The target is the bacterial 3-deoxy-D-manno-octulosonate 8-phosphate phosphatase KdsC.

Target sequence: MVPALKKKAKEIRALVLDVDGVLSDGRITYDSAGRELKAFHVRDGAAIKWLQRFGIEVAIITGRTSGPVRVRARELGITTVIQGALDKLPPFEKFLKRKKLPALAVAFMGDDLLDLPILRRVGLSACPADAVKEVRAAVDLVTRACSGRGAVRELAELLLQARGHWPKLMERYNL

Starting minibinder sequence: SIFPDYENPSPETRAKLALIRARNRAELAEVKAEMARNGSTEELDDIEFGLEVALEELNSILDD

All structures and outcomes here are computed rather than measured, so read every effect on binding as a prediction.

## Candidate 1: I2E, E27K, E43W

After I2E, E27K and E43W, predicted affinity for the target is lower, and the starting sequence remains the working design. Binder Glu27 originally forms a salt bridge with target Arg70, Glu43 rests on target Thr79, and Ile2 has no steady partner. The variant cannot be placed reliably on the target. A lysine facing Arg70 could be repelled, but its effect cannot be separated from the others.

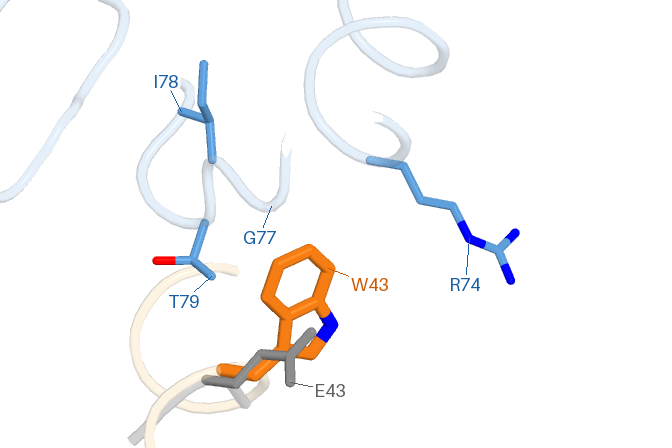
E43W near target Arg74 and Thr79, with the old side chain gray, the new one orange and target residues blue. Throughout, dashed lines are the polar contacts of just the one model drawn; some don't hold up in repeat predictions, and the text doesn't count them.

## Candidate 2: I47E

The I47E variant seems, in the model, to bind about as strongly as the working design, and is not kept. In the binder's second helix, Ile47 only grazes target Thr79, whereas Glu47 makes a backbone-to-backbone hydrogen bond with it. Binder Ile61 meanwhile loses contact with target Leu86, which may offset any gain.

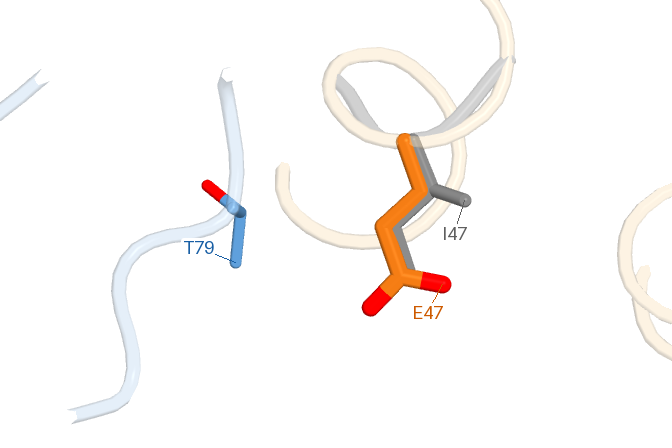
I47E beside target Thr79.

## Candidate 3: S1Y, E43L, D46L

If S1Y, E43L and D46L are introduced, the prediction is impaired binding. Binder Ser1 has no regular contact, and Glu43 touches target Thr79. Binder Asp46, in the second helix, hydrogen-bonds to Thr79 and forms salt bridges with target Arg98 and Lys99. Leucine can do neither, a plausible cost, although the variant gives no dependable pose to inspect.

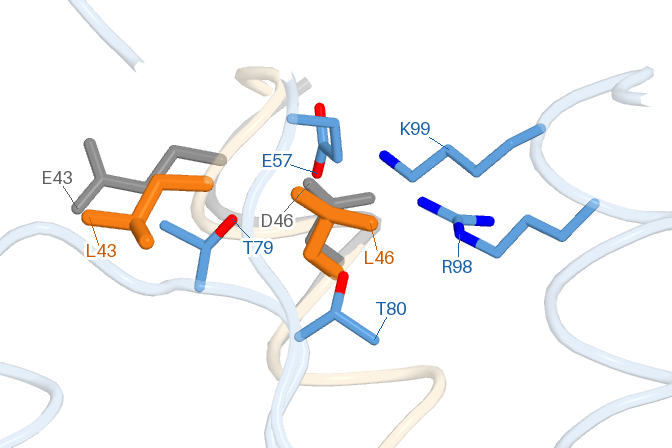
D46L and E43L overlaid on the earlier pose, near target Thr79, Arg98 and Lys99.

## Candidate 4: Y6N, D46L, E56Q

Y6N, D46L and E56Q yield a binder expected to grip the target less firmly than the working design. Besides removing the binder's Asp46 charge, they neutralize Glu56, which pairs with target Lys94, and replace the Tyr6 ring that lies against target Leu86. Any of these could matter, and the new binding geometry is uncertain.

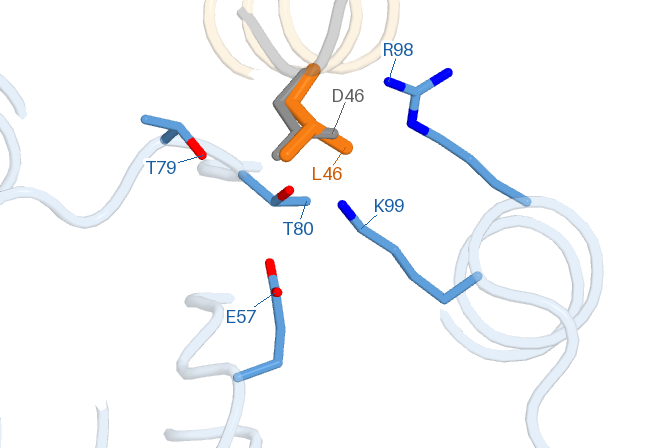
D46L superimposed on the earlier pose, with target Thr79, Arg98 and Lys99.

## Candidate 5: R23Y

After R23Y, computed affinity is about the same, and the mutation is set aside. Arg23, in the binder's first helix, sits near the like-charged target Arg70. Tyrosine removes that charge and leans on target Thr65, while binder Leu17 reaches target Leu86. These changes look favorable, so the contacts do not explain the flat result.

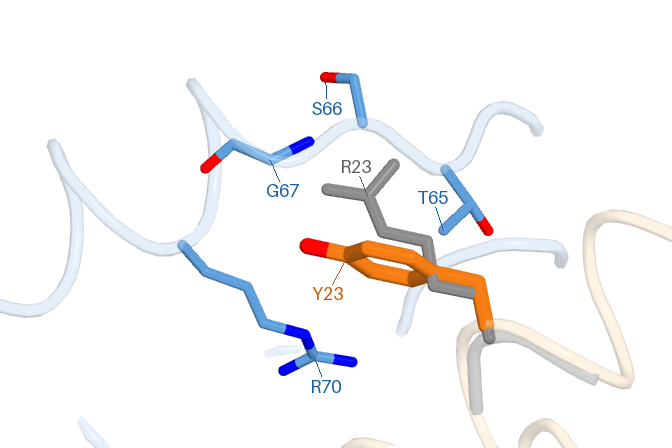
R23Y near target Thr65 and Arg70, with the old binder laid onto the new pose.

## Candidate 6: N24I, D45S, E56L

The N24I, D45S, E56L variant is predicted to bind less strongly than the working design. Beforehand, binder Asn24 skims target Arg70, Asp45 has a backbone hydrogen bond to target Arg98, and Glu56 pairs with target Lys94. Losing that charge pair is one possible cause, but there is no trustworthy pose to confirm it.

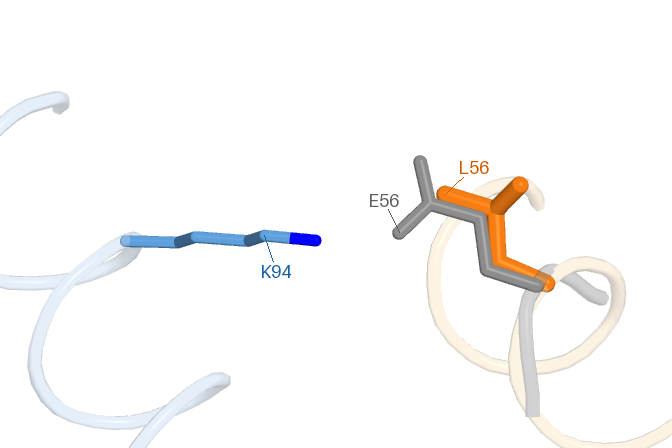
E56L overlaid on the earlier pose beside target Lys94.

## Candidate 7: E43A

If E43A is introduced, the predicted verdict is improved binding, and this becomes the working design. Ala43, in the binder's second helix, rests on target Thr79 as the glutamate did, while binder Glu57 loses its packing against target Leu86. The contacts offer no clear explanation. Alanine may help by favoring the helix, or by sparing a charged group the cost of shedding water.

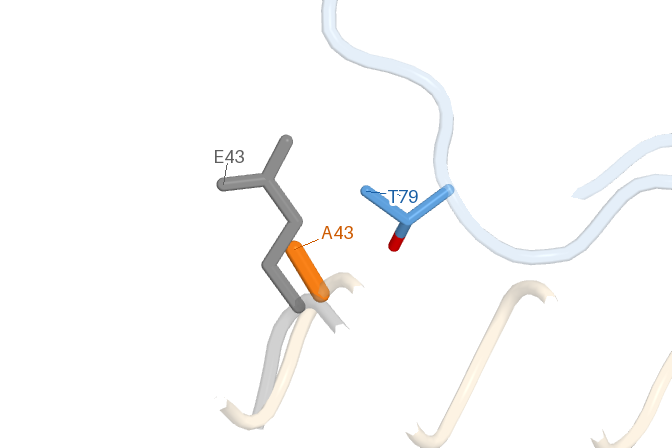
E43A next to target Thr79.

## Candidate 8: E27G, E42W, E56S

E27G, E42W and E56S yield a binder whose modelled grip is far weaker than the working design's. The replaced glutamates form salt bridges with target Arg70, Lys99 and Lys94, respectively. No reliable pose emerges without them. Reduced charge complementarity is a likely reason, and glycine may also loosen the binder's first helix.

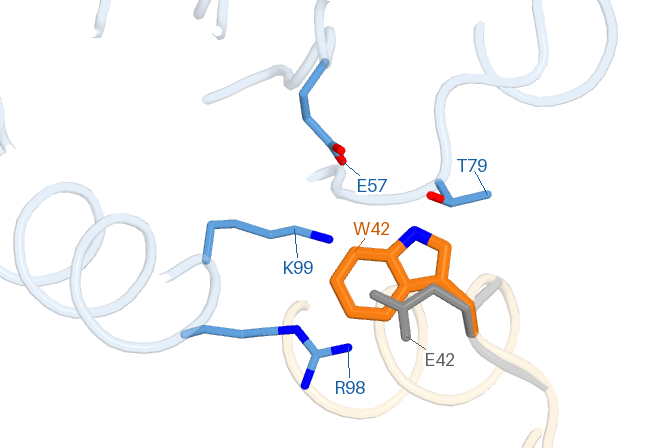
E42W laid onto the earlier pose, near target Arg98 and Lys99.

## Candidate 9: I20V, D46L, E56L

After I20V, D46L and E56L, expected affinity is lower. Valine shortens binder Ile20, which touches target Thr65, and the leucines remove the acids facing target Lys94, Arg98 and Lys99. The variant's placement is unresolved, but the result fits the idea that this basic helix prefers acidic partners at these positions.

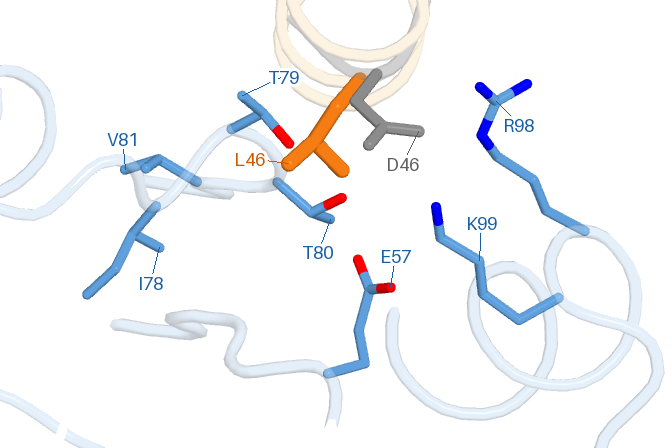
D46L overlaid on the earlier pose, among target Thr79, Thr80, Arg98 and Lys99.

## Candidate 10: F3Y, Y6F, D46E

The F3Y, Y6F, D46E variant appears, by prediction, to bind far less strongly than the working design. In the binder's opening loop, Phe3 contacts target Leu86, Asp87 and Leu114, and Tyr6 also meets Leu86. D46E keeps the charge but adds length, which might disturb the fit to target Thr79, Arg98 and Lys99. With no credible pose, the loop mutations remain suspects too.

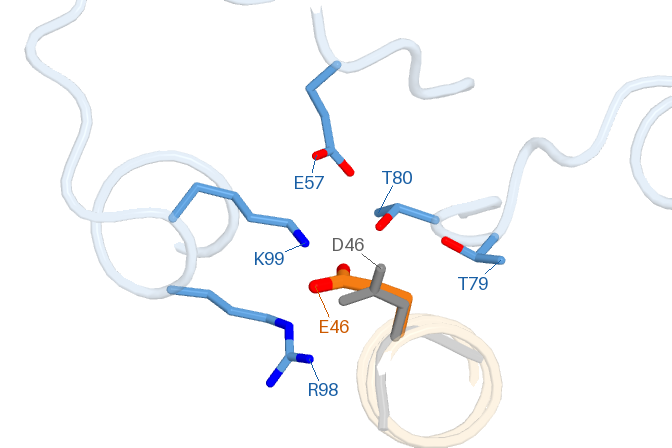
D46E superimposed on the earlier pose, facing target Thr79, Arg98 and Lys99.

## Candidate 11: E27D, I47E, E57Y

If E27D, I47E and E57Y are introduced, predicted binding improves greatly, and all three enter the working design. Binder Glu57 only brushes the target loop from Gly84 to Asp87; Tyr57 lies along it and hydrogen-bonds to the backbone of Leu86 and Asp87. Binder Glu47 keeps the backbone bond to target Thr79 that Ile47 makes by this stage, and adds salt bridges to target Arg70 and Arg74. The shorter binder Asp27 still touches Arg70 but loses its salt bridge.

The pose shifts as well. Binder Glu30 pairs with target Arg70, Asn24 bonds to the backbone of target Gln83, and Leu17 meets target Leu86, while binder Phe3 leaves Leu86 and Glu42 leaves target Lys99. I47E alone was roughly neutral earlier, so its new salt bridges may depend on this setting. No single mutation can take the credit.

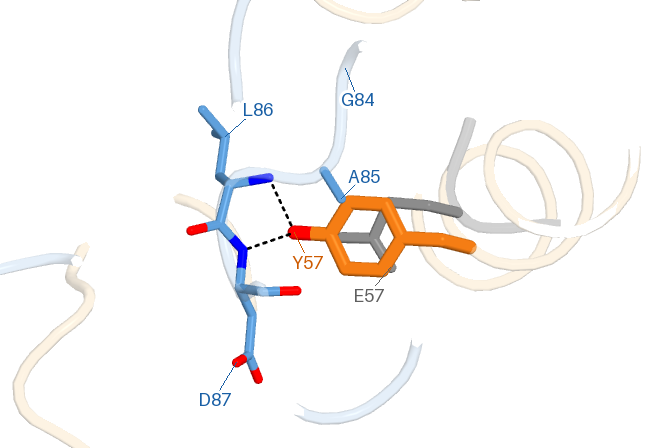
E57Y alongside target Gly84, Ala85, Leu86 and Asp87.

## Candidate 12: Y6H, L44K, F49M

Y6H, L44K and F49M yield a binder predicted to hold the target far less firmly than the working design. Phe49, in the binder's second helix, nestles against target Thr80, Lys94, Phe95 and Arg98; methionine retains only Thr80 and Arg98. Binder His6 loses target Leu86, and Lys44 lacks leucine's faint contact with target Arg74. Salt bridges to target Arg70, Arg74 and Arg98 also disappear, suggesting a broadly loosened interface.

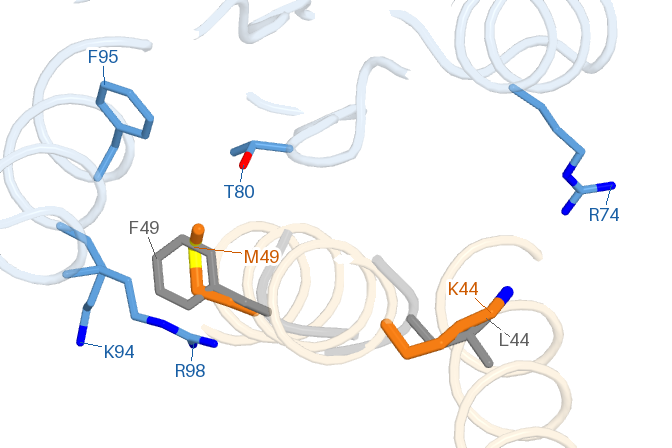
F49M and L44K with target Arg74, Thr80, Lys94, Phe95 and Arg98.

## Candidate 13: L51I

After L51I, modelled affinity is higher, and the mutation is carried forward. Either side chain at this second-helix position makes only glancing contact with target Val81, so local contacts do not account for the gain. Binder Phe3 now touches target Asp87, perhaps reflecting a small adjustment in the binder's own packing.

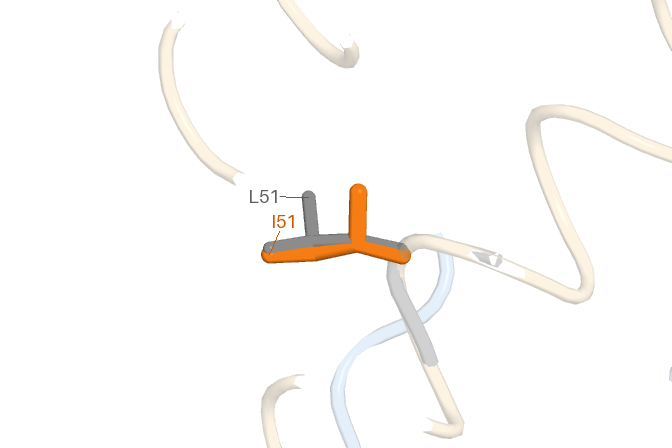
L51I, with no target residue close enough to be drawn.

## Candidate 14: F49L

The F49L variant is computed to bind far less strongly than the working design. Binder Leu49 reaches only target Arg98, giving up Thr80, Lys94 and Phe95. The pose moves, and binder Glu30, Glu34 and Ala43 lose their links to target Arg70, Arg74 and Thr79, respectively. This isolated mutation suggests that hydrophobicity is insufficient here: a broad aromatic ring seems necessary to span the target's strand and helix.

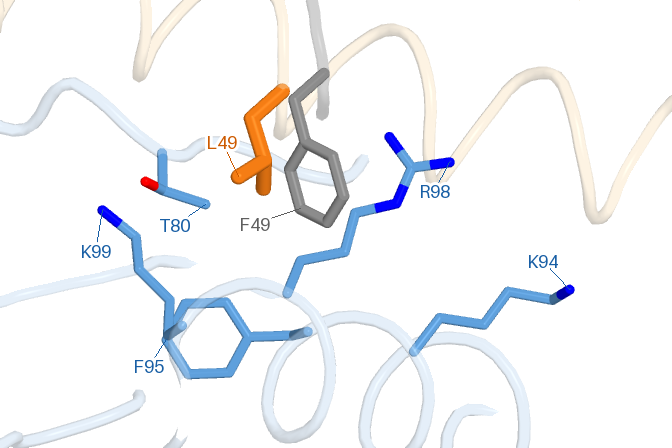
F49L among target Thr80, Lys94, Phe95 and Arg98.

## Candidate 15: L17I, Y57Q, I61V

If L17I, Y57Q and I61V are introduced, binding is expected to improve, and the working design takes all three. Binder Gln57 preserves the hydrogen bonds to the backbone of target Leu86 and Asp87, so these do not require a ring. Binder Ile17 and Val61 both settle against Leu86, where their predecessors had no steady contact, and Ser1 bonds to its backbone. Binder Ile2 releases target Pro117, and Phe3 releases target Asp87 and Leu114. Closer enclosure of Leu86 plausibly outweighs those losses.

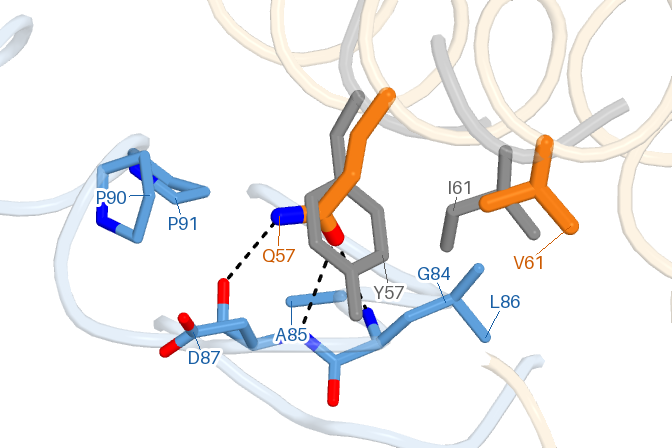
Y57Q and I61V near target Gly84, Ala85, Leu86 and Asp87.

## Candidate 16: F3S, V53W, V61W

F3S, V53W and V61W yield a binder with a far weaker predicted grip than the working design. Binder Trp53 keeps valine's contacts with target Ile82, Pro91 and Lys94 and adds Pro90, but Trp61 loses target Leu86. In a shifted pose, the binder's opening loop also abandons Leu86: Ser3 moves to target Gly63 and Arg64, and Ser1 to target Asp20 and Asp111. The new contacts apparently cannot make up for uncovering Leu86.

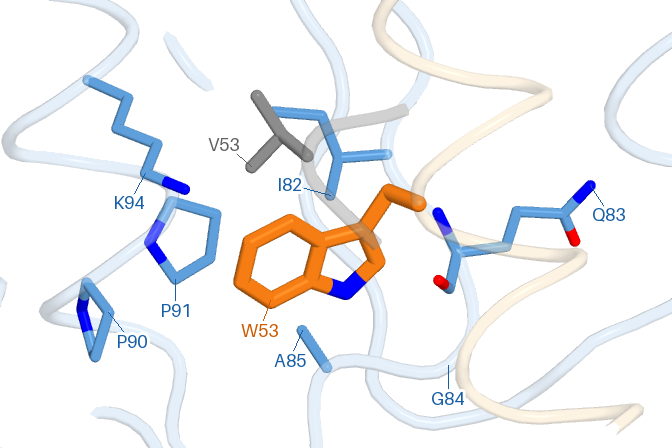
V53W with target Ile82, Pro90, Pro91 and Lys94.

## Candidate 17: D27N

After D27N, predicted affinity is essentially unchanged, and the working design keeps Asp27. Both binder side chains rest on target Arg70 without a salt bridge, which may be why the charge is dispensable in this setting.

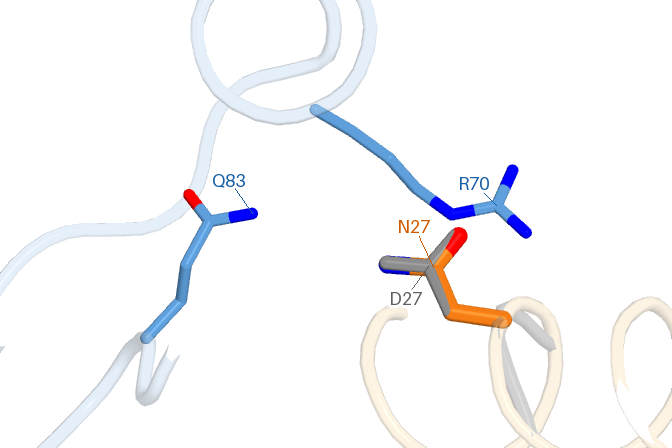
D27N near target Arg70 and Gln83.

## Candidate 18: D27E, F49W, D64Q

The D27E, F49W, D64Q variant seems, as modelled, to bind about as strongly as the working design, and is not adopted. Binder Trp49 retains the phenylalanine's contacts and adds target Ile82, consistent with an aromatic preference. Binder Glu27 regains its salt bridge to target Arg70, but Glu30 and Glu47 lose theirs, and Ile2 leaves target Arg64. Binder position 64 stays out of steady contact. Gains and losses may cancel.

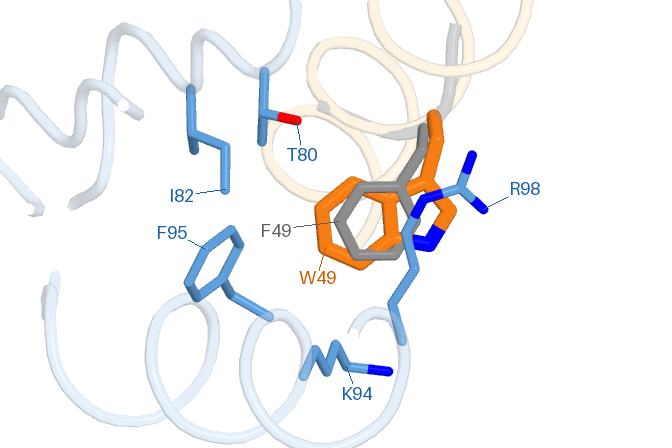
F49W among target Thr80, Ile82, Lys94, Phe95 and Arg98.

## Candidate 19: Y6F, D46Y, Q57W

If Y6F, D46Y and Q57W are introduced, the prediction is severely impaired binding, and the working design stands. Binder Phe6 still touches target Leu86. Binder Tyr46 lies against target Thr79, Arg98 and Lys99 without aspartate's hydrogen bond or salt bridges. Binder Trp57 likewise covers target Leu86 and Asp87 without bonding to their backbone, and Ser1 detaches from Leu86. Bulk appears to be a poor substitute for these polar interactions.

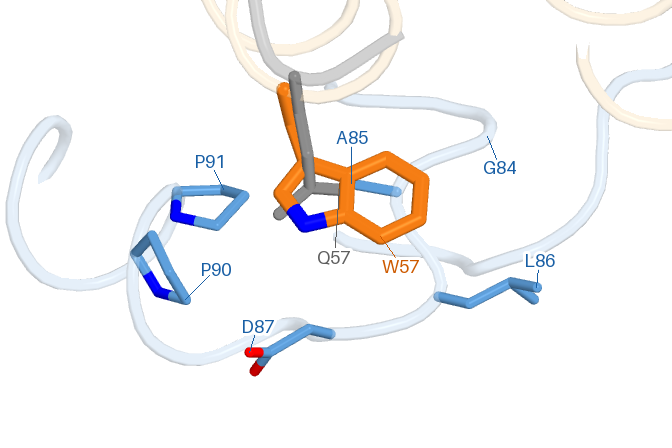
Q57W beside target Ala85, Leu86 and Asp87.

## The resulting design and what KdsC wants

The best design overall is candidate 15, which carries L17I, E27D, E43A, I47E, L51I, E57Q and I61V relative to the start. It is predicted to bind far better than the starting design, and its interface is modelled with confidence.

Final sequence: SIFPDYENPSPETRAKIALIRARNRADLAEVKAEMARNGSTEALDDEEFGIEVALEQLNSVLDD

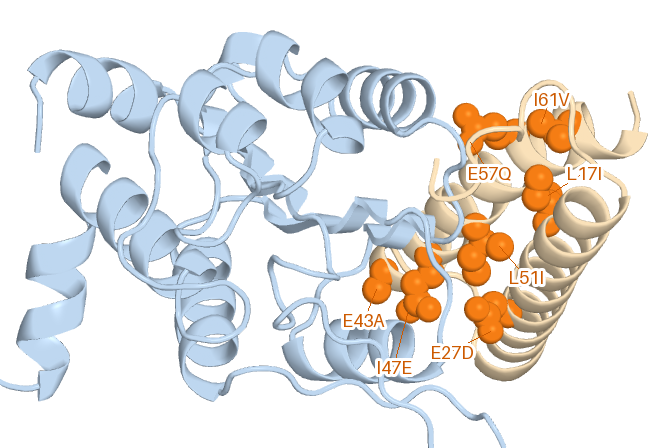
The whole final complex, with the target pale blue, the binder pale orange and side chains that differ from the start as orange spheres.

The predictions favor an aromatic anchor at binder position 49, against target Thr80, Lys94, Phe95 and Arg98. Phenylalanine serves, and tryptophan appears tolerated in combination. Nearby, binder Val53 covers target Ile82 and Pro91.

They also favor acids facing the target's basic residues: binder Asp46 for Arg98 and Lys99, Glu56 for Lys94, and Glu30, Glu34 and Glu47 for the Arg70 and Arg74 patch. Every candidate that changes Asp46 or Glu56 fares worse, although neither is changed alone. Binder position 27 is more permissive once other acids engage Arg70.

At the target's Leu86 loop, the preferred arrangement has a side chain at binder position 57 that hydrogen-bonds to the backbone, as glutamine and tyrosine do. Binder Ser1, Phe3, Tyr6, Ile17, Leu58 and Val61 surround the leucine itself. Elsewhere, binder Ala43 and Ile51 each improve predicted binding without adding a target contact of their own.

The predictions argue against aliphatic replacements for binder Phe49, against stripping the acids opposite the target's basic helix, and against combinations that add bulk while sacrificing hydrogen bonds or the packing around target Leu86.